Interviewer: The target is a MoaD/ThiS family protein from Bacillota: MKVTITLRGTLRKYFGEDKERVYDVPEGCTCDEALKIAGLDYKKIKNFGFVSINNKRVMIYDKLQEGDLLKAFSKVSGG

The starting nanobody, numbered sequentially along its chain, is: QVQLQESGGGLVQAGGSLRLSCTTSGFISDIKVISWFRQAPGEEREFVGEIYVIFGRARYADSVKGRFTISRDNAKNTFYLQMNSLKTEDTAVYYCARKVSYLSIRRESEYDPWGQGTQVTVSS

The predicted pose of the binder on its target:
């Protein structure tokens, strides 16, 4: 299945010049798995914040569906 | 470089089973996805299924779901296509191929390399 991944905040650097990338992921793929597929070892990123699916904040282990937009956000300063 | 070689093809009766192998060699640490395709005479290559190495999870074309299973040997660089409940429509040359990346934006060069293929013939 295809999912679109966008990185926000300080995470943008991991996609270089790309604003978003489209990935082929297995059915039942979680946000955690999709980020690993995208080459983002989010557990080693100190300022990793949270994820959303289609602009709704979700848990990292929540499942994606065909055509979903996964956004990953850095932590907000001062938090 | 990565090299792929299929084996295990042959003649089998309808309703039977066959297990194909895709043996990988070379710089195998860069293998992320192994995909299986098939091609019957006069037809285009048809996607059969694939396995994501990072999770050991597979997906299948609707025509083979529930009958075919993709797996890998954890200790070796061999991928398997287990084909059960075979039908005459499954007759084809079967190929394994390495998907060059998880990105879906480059269809023409999505797979490199391809194996040379192994013939599967299902008789009634």
């Amino acid at each position: 299945m295809k999912v679109t991944i966008t990185l926000r905040g300080t995470l943008r650097k991991y996609f270089g010049e790309d604003k978003e990338r489209v990935y082929d992921v297995p059915e039942g793929c979680t946000c955690d798995e999709a980020l690993k597929i995208a080459g983002l070892d989010y557990k080693k990123i100190k300022n990793f914040g949270f994820v959303s699916i289609n602009n709704k904040r979700v848990m990292i282990y929540d499942k994606l569906q065909e055509g979903d937009l996964l956004k990953a956000f850095s932590k907000v300063s001062g938090g | 470089q990565v090299q792929l070689q299929e084996s295990g093809g042959g003649l089998v009766q309808a309703g039977g089973s066959l297990r194909l192998s895709c043996t990988t060699s070379g710089f195998i640490s860069d293998i992320k996805v192994i995909s299986w395709f098939r091609q019957a005479p006069g037809e285009e290559r048809e996607f059969v299924g694939e396995i994501y190495v990072i999770f050991g999870r597979a997906r299948y074309a609707d025509s083979v779901k529930g009958r075919f299973t993709i797996s890998r040997d954890n200790a070796k660089n061999t991928f398997y296509l287990q084909m059960n409940s075979l039908k005459t429509e499954d007759t084809a040359v079967y190929y394994c191929a390495r998907k060059v990346s998880y990105l879906s934006i480059r269809r023409e060069s999505e797979y490199d390399p391809w194996g040379q293929g192994t013939q599967v013939t299902v008789s009634s």

Designer: All structures here are computer models, and every effect on binding is a prediction from scoring them, not a measurement.

Interviewer: The first variant is S104R. The binder's Ser104 rests against target Val22, and their backbones share a hydrogen bond. What does arginine do?

Designer: It scores level with the starting design, which stays as the template. Arg104 keeps the backbone bond, lies against target Lys2, Val22, Tyr23 and Asp24, and forms a salt bridge with Asp24. Bringing a positive charge near Lys2 may offset that gain.

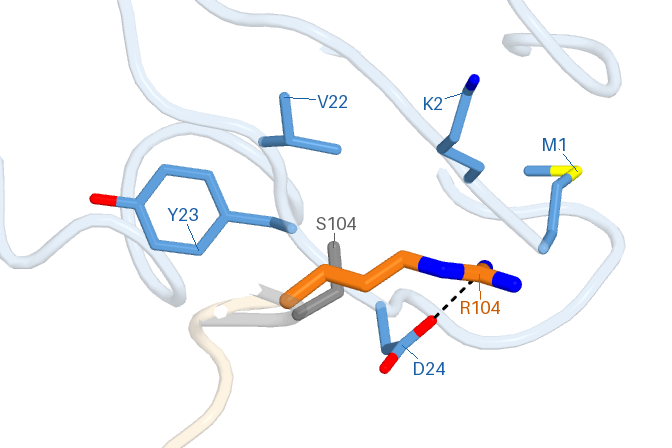
S104R is shown with the old side chain in gray, the new one in orange, and target Met1, Lys2, Val22, Tyr23 and Asp24 in blue. Each close-up shows one of several predicted models, with close polar atoms joined by dashes; the discussion ignores those that don't recur across predictions.

Interviewer: What about Y52L/Y102L/S104D? Besides Ser104, it replaces Tyr52, which hydrogen bonds to the backbone of target Asp24 and Val25 and also touches Pro26 and Ile37, and Tyr102, which contacts target Tyr23 and Ile37 and pairs backbones with Asp24.

Designer: This is a poorer predicted binder, with no reliable placement on the target. The leucines may cover less surface than the rings, and aspartate could repel target Asp24, but these effects cannot be separated.

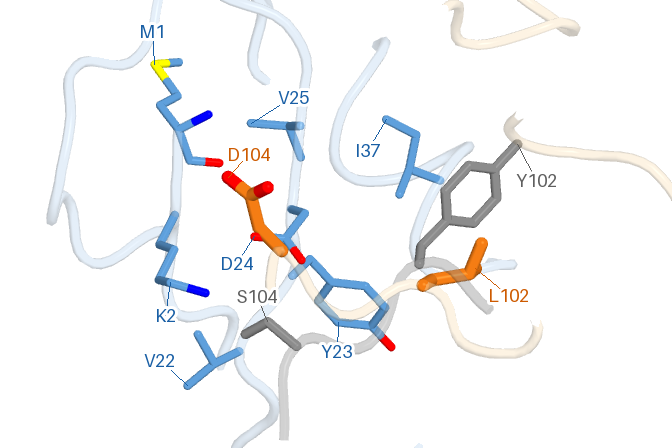
Y102L and S104D are overlaid on the template's pose near target Val22, Tyr23, Asp24 and Ile37.

Interviewer: Y52A/I54Q/S104I changes Tyr52 and Ser104 again, along with Ile54, which only grazes target Lys36. How does it fare?

Designer: It scores below the template, and its contacts are uncertain. Alanine lacks both the ring and the hydroxyl of Tyr52, a plausible cost, though the other substitutions may contribute.

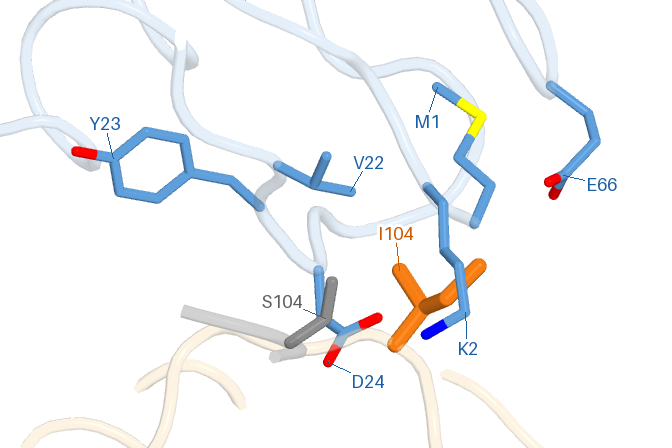
S104I is overlaid on the template's pose beside target Lys2, Val22, Tyr23 and Asp24.

Interviewer: The binder's Leu103 sits against target Arg21 and Tyr23. What happens with L103Y?

Designer: That substitution is expected to reduce affinity. No clear binding arrangement emerges, so I can only infer that a longer, rigid tyrosine fits this spot less well than leucine.

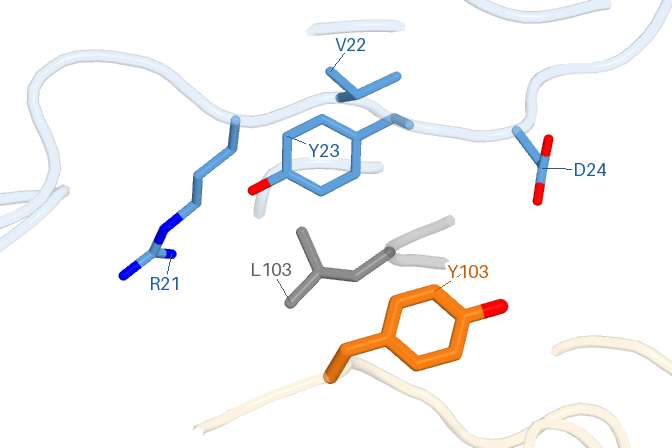
L103Y is placed on the template's pose with target Arg21, Val22, Tyr23 and Asp24.

Interviewer: And Y102K, replacing the ring that meets target Tyr23 and Ile37?

Designer: It is predicted to be harmful, and the model cannot position the binder with confidence. Lysine could in principle keep the backbone bond to target Asp24, so the likelier problem is a flexible, charged side chain on a largely nonpolar patch.

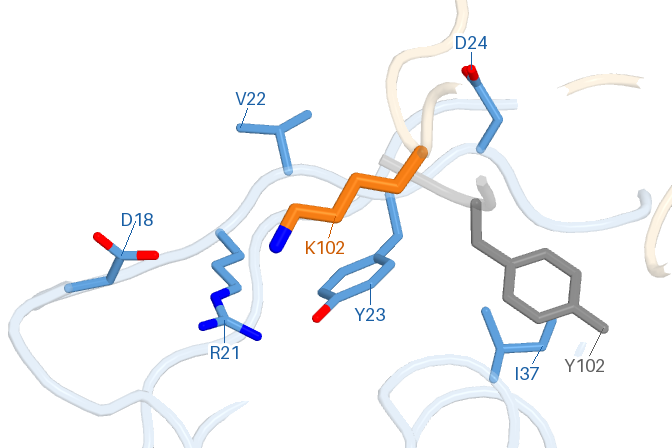
Y102K is superimposed on the template's pose near target Arg21, Tyr23, Asp24 and Ile37.

Interviewer: F55K/R57Y/Y102R/L103M alters both of those positions and two in CDR2. Phe55 contacts target Glu33, Lys36 and Ile37. Arg57 leans on target Pro26, hydrogen bonds to the backbone of Glu27 and Gly28, and forms a salt bridge with Glu33. What is the prediction?

Designer: Weaker binding, without a dependable structure for the complex. Four contact residues change together, two of them from aromatic to charged, so no single one can take the blame.

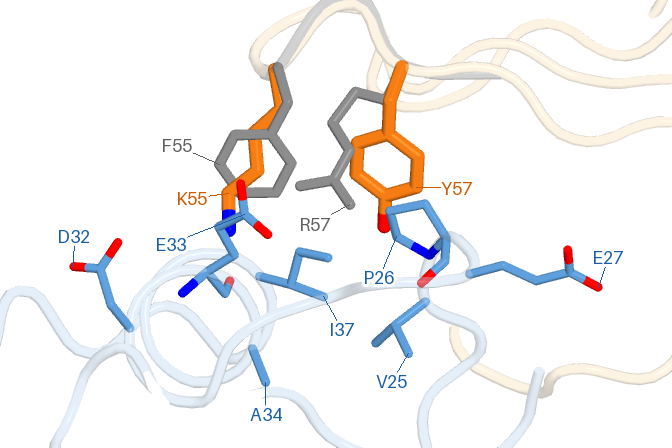
R57Y and F55K are overlaid on the template's pose by target Pro26, Glu27, Glu33 and Ile37.

Interviewer: How about R57I/S104V/I105P/D112S? Arg57 and Ser104 have the contacts we discussed, while the binder's Ile105 and Asp112 have no lasting ones.

Designer: The variant scores below the template and has no settled position. Isoleucine cannot supply arginine's polar bonds, and proline might distort CDR3 beside its backbone pairing with target Val22. Either could matter.

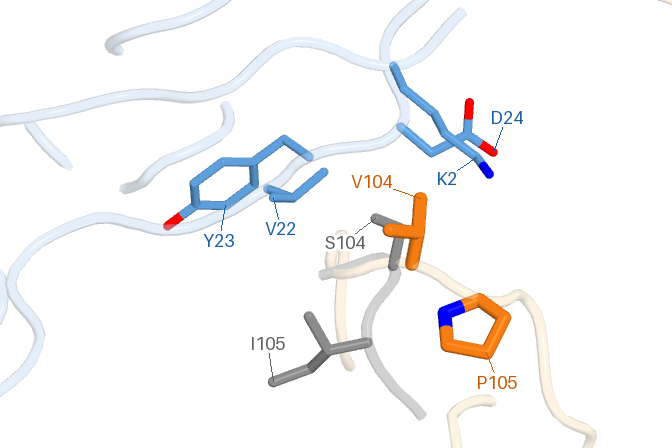
S104V and I105P appear with target Lys2, Val22, Tyr23 and Asp24.

Interviewer: What does R57Y do alone, replacing the arginine that reaches target Glu33 and the loop from Pro26 to Gly28?

Designer: Affinity is expected to fall. The new contacts are unclear, but the result suggests that this site suits arginine, which can donate several hydrogen bonds while pairing with a carboxylate. Tyrosine offers one hydroxyl and no positive charge.

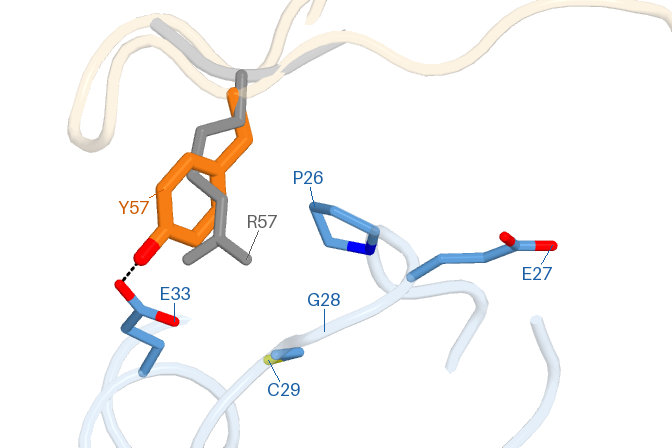
R57Y is shown beside target Pro26, Glu27, Gly28, Cys29 and Glu33.

Interviewer: Y52D/I54Y/Y102F/L103Y changes the peripheral Ile54 and three binder residues lying along the target strand from Arg21 to Val25. Where does it land?

Designer: Below the template in predicted binding, with no trustworthy pose. L103Y is already unfavorable alone, and Asp52 would put a negative charge near target Asp24. This says little about Y102F itself.

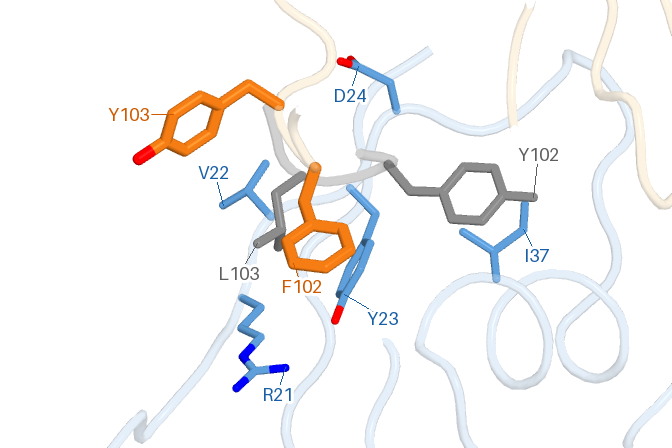
Y102F and L103Y are laid over the template's pose with target Arg21, Tyr23, Asp24 and Ile37.

Interviewer: F55V replaces the ring resting on the target helix at Glu33, Lys36 and Ile37. What follows?

Designer: It is predicted to be harmless but no improvement, so the template keeps Phe55. Val55 still touches target Glu33 and Ile37, although the Lys36 contact goes, as does the backbone bond from binder Tyr102 to target Asp24. A smaller hydrophobic group seems sufficient here.

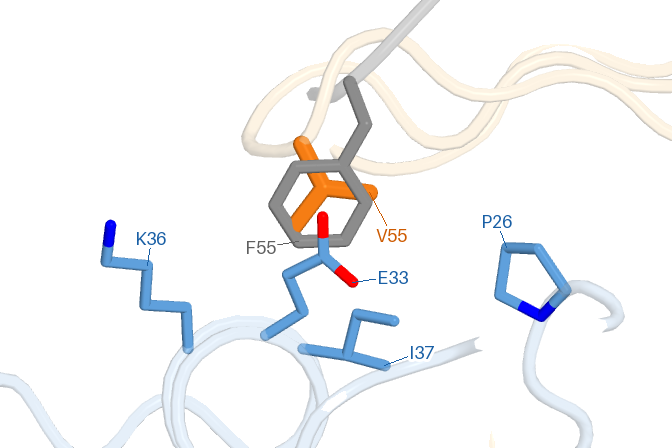
F55V is shown with target Pro26, Glu33, Lys36 and Ile37.

Interviewer: Then comes Y52G/F55K/R59M/R107Q. Tyr52 and Phe55 both reach target Ile37, Arg59 just brushes target Met1, and Arg107 has no stable contact.

Designer: This combination is expected to reduce affinity, and its placement is unresolved. Removing both rings probably strips away nonpolar packing, and glycine may loosen CDR2, but neither effect is isolated.

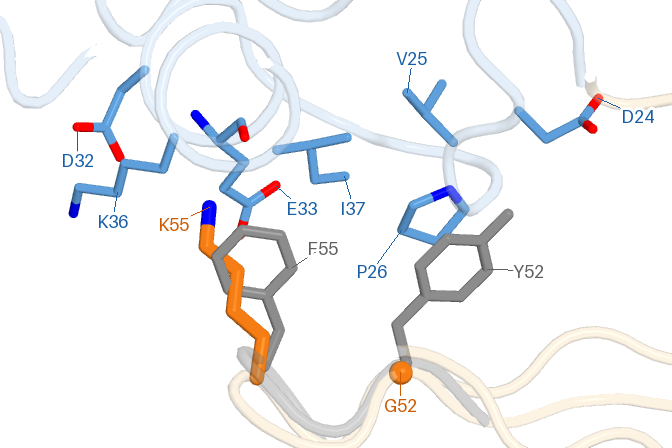
Y52G and F55K are overlaid on the template's pose near target Asp24, Pro26, Glu33 and Ile37.

Interviewer: What if that helix-facing phenylalanine alone changes, with F55N?

Designer: The result is a poorer predicted binder whose contacts cannot be read reliably. Valine is tolerated and the similarly sized asparagine is not, which points to polarity. An amide is probably a poor partner for target Ile37.

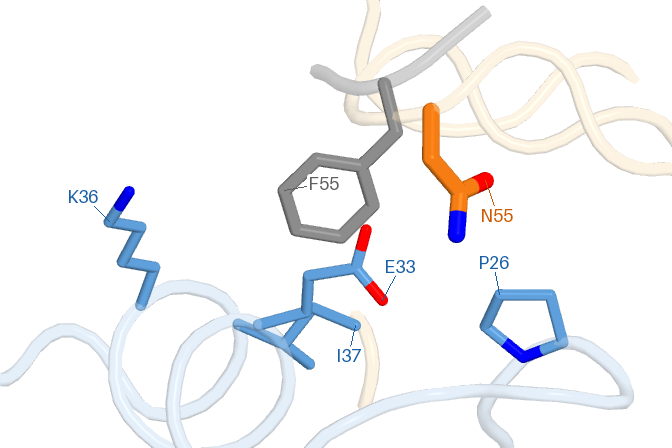
F55N appears beside target Pro26, Glu33, Lys36 and Ile37.

Interviewer: F55E/Y102W/R107W swaps two rings that touch target Ile37, plus the noncontacting Arg107. How does it score?

Designer: Below the template, and without a convincing bound structure. Glu55 could repel target Glu33, and tryptophan may be too bulky at 102, though this variant cannot establish either.

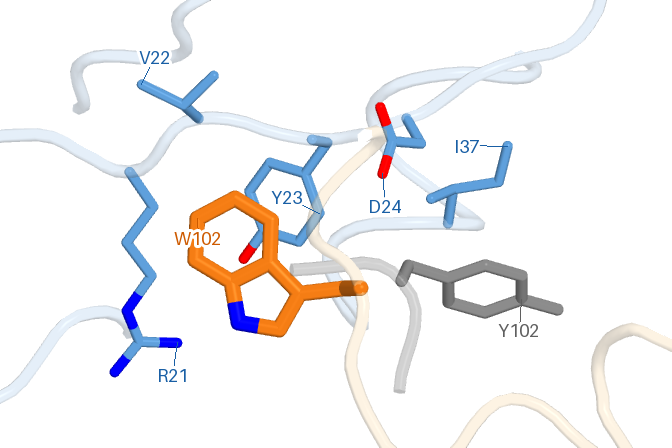
Y102W is set on the template's pose near target Arg21, Tyr23, Asp24 and Ile37.

Interviewer: And F55D/R59Y/K99N? Along with Phe55 on the helix and Arg59 near target Met1, it changes Lys99, which lies against target Asp24 in a salt bridge.

Designer: Together they are predicted to be harmful, and the geometry is uncertain. Asparagine cannot keep the salt bridge, while aspartate brings a negative charge toward target Glu33. Both are plausible penalties.

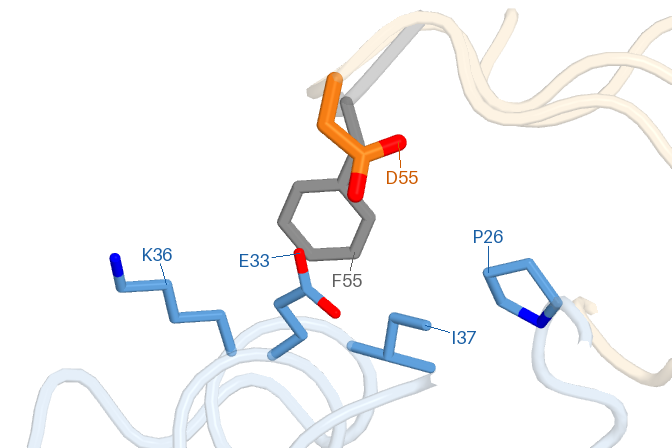
F55D is superimposed on the template's pose with target Pro26, Glu33, Lys36 and Ile37.

Interviewer: V100L/S104R/R107G revisits the serine paired with target Val22. Neither Val100 nor Arg107 of the binder touches the target consistently. What happens?

Designer: This variant is expected to enhance affinity and becomes the template. Arg104 keeps the backbone bond to target Val22, touches Lys2 and forms a salt bridge with Asp24. The binder's Ser109 also gains a hydrogen bond to that aspartate. Leu100 and Gly107 make no steady contact, yet S104R alone is neutral, so one or both may help indirectly, perhaps by adjusting the shape of CDR3.

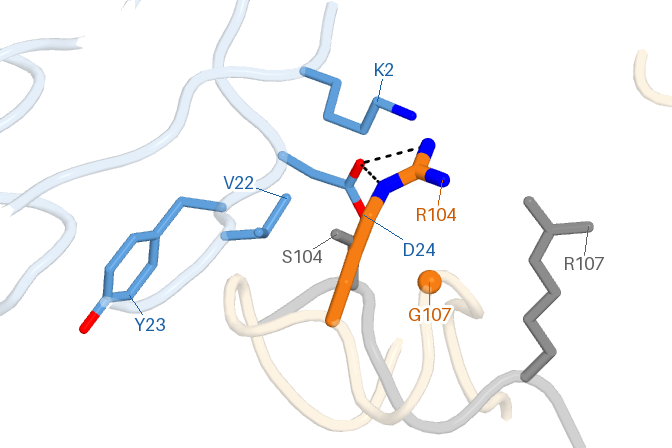
S104R and R107G are shown with target Lys2, Val22, Tyr23 and Asp24.

Interviewer: In this template, Tyr52 contacts target Asp24, Val25 and Pro26 and hydrogen bonds to the Val25 backbone. What does Y52F do?

Designer: It is predicted to be helpful and is carried forward. Phe52 gives up the hydrogen bond but keeps the packing and also reaches target Ile37. The hydroxyl may not repay the cost of shedding its water, leaving the ring as the useful part.

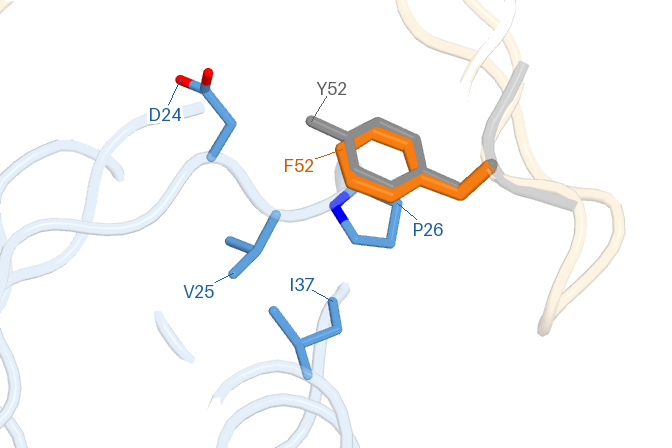
Y52F appears with target Asp24, Val25, Pro26 and Ile37.

Interviewer: What about V33I/G56D/A58P/S109A? The binder's Val33, Gly56 and Ala58 have no regular contacts, while Ser109 has that hydrogen bond to target Asp24.

Designer: It scores above the template and replaces it. Ala109 only skims target Asp24, binder Lys99 gains packing against that residue, and the other three stay off the interface. Proline might stiffen CDR2 in a useful shape, but the contacts do not clearly explain the gain or single out a substitution.

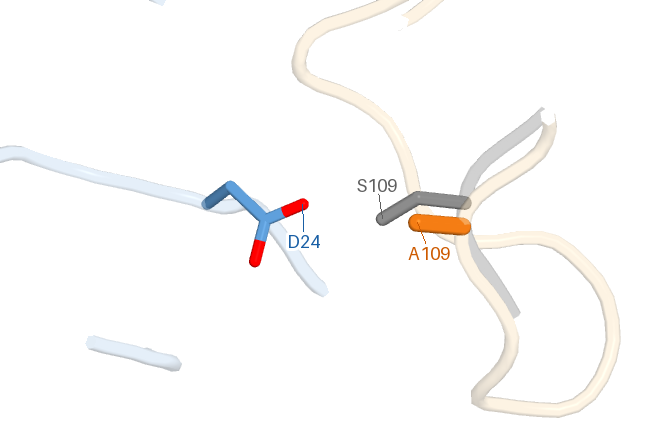
S109A is shown beside target Asp24.

Interviewer: The binder's Ile54 now has no persistent contact with the target. How does I54M fare?

Designer: It gives a better predicted binder and is kept. Met54 makes no steady contact either. Elsewhere, Arg57 gains a hydrogen bond to the backbone of target Glu27, and Phe52 loses contact with target Ile37. An unbranched side chain may let CDR2 settle differently, so the benefit is probably indirect.

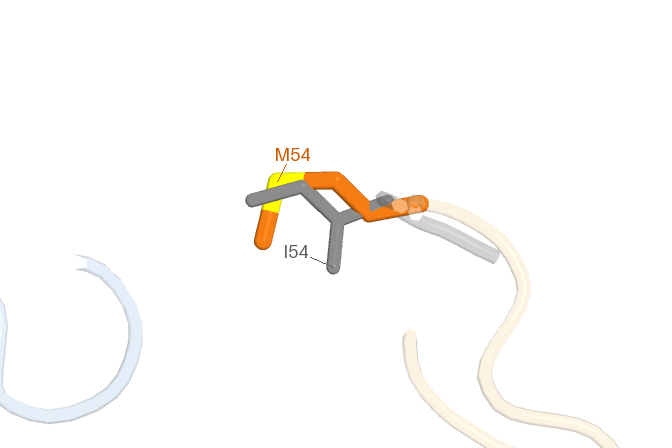
I54M is shown with no target residue near enough to be drawn.

Interviewer: Which design is best overall?

Designer: This last template, which scores far above the start in predicted binding. It carries V33I/Y52F/I54M/G56D/A58P/V100L/S104R/R107G/S109A, and its sequence is: QVQLQESGGGLVQAGGSLRLSCTTSGFISDIKIISWFRQAPGEEREFVGEIFVMFDRPRYADSVKGRFTISRDNAKNTFYLQMNSLKTEDTAVYYCARKLSYLRIRGEAEYDPWGQGTQVTVSS

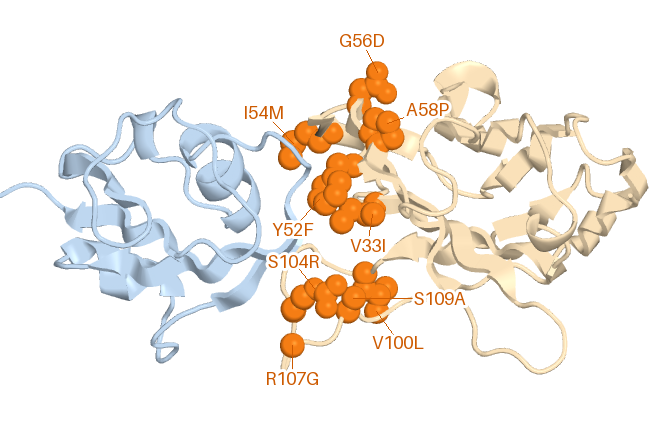
The final complex has the target in pale blue and the binder in pale orange, with side chains that differ from the start as orange spheres.

Interviewer: So what does this target want from a binder?

Designer: The predictions favor a CDR3 that runs along the target's strand, with binder positions 102 and 104 pairing backbones with Asp24 and Val22. They favor tyrosine at 102 against target Ile37, leucine at 103 against target Arg21 and Tyr23, and positive side chains at 99 and 104 around target Asp24, although Arg104 scores better only alongside other loop changes.

In CDR2, they favor phenylalanine at 52 over target Asp24 to Pro26, a hydrophobic residue at 55 against the helix, and arginine at 57 linking target Glu33 and the Glu27 backbone. They argue against a polar residue at 55, tyrosine at 57 or 103, lysine at 102, and replacing several contact residues at once. With those anchors in place, further predicted gains come from loop positions that hardly touch the target.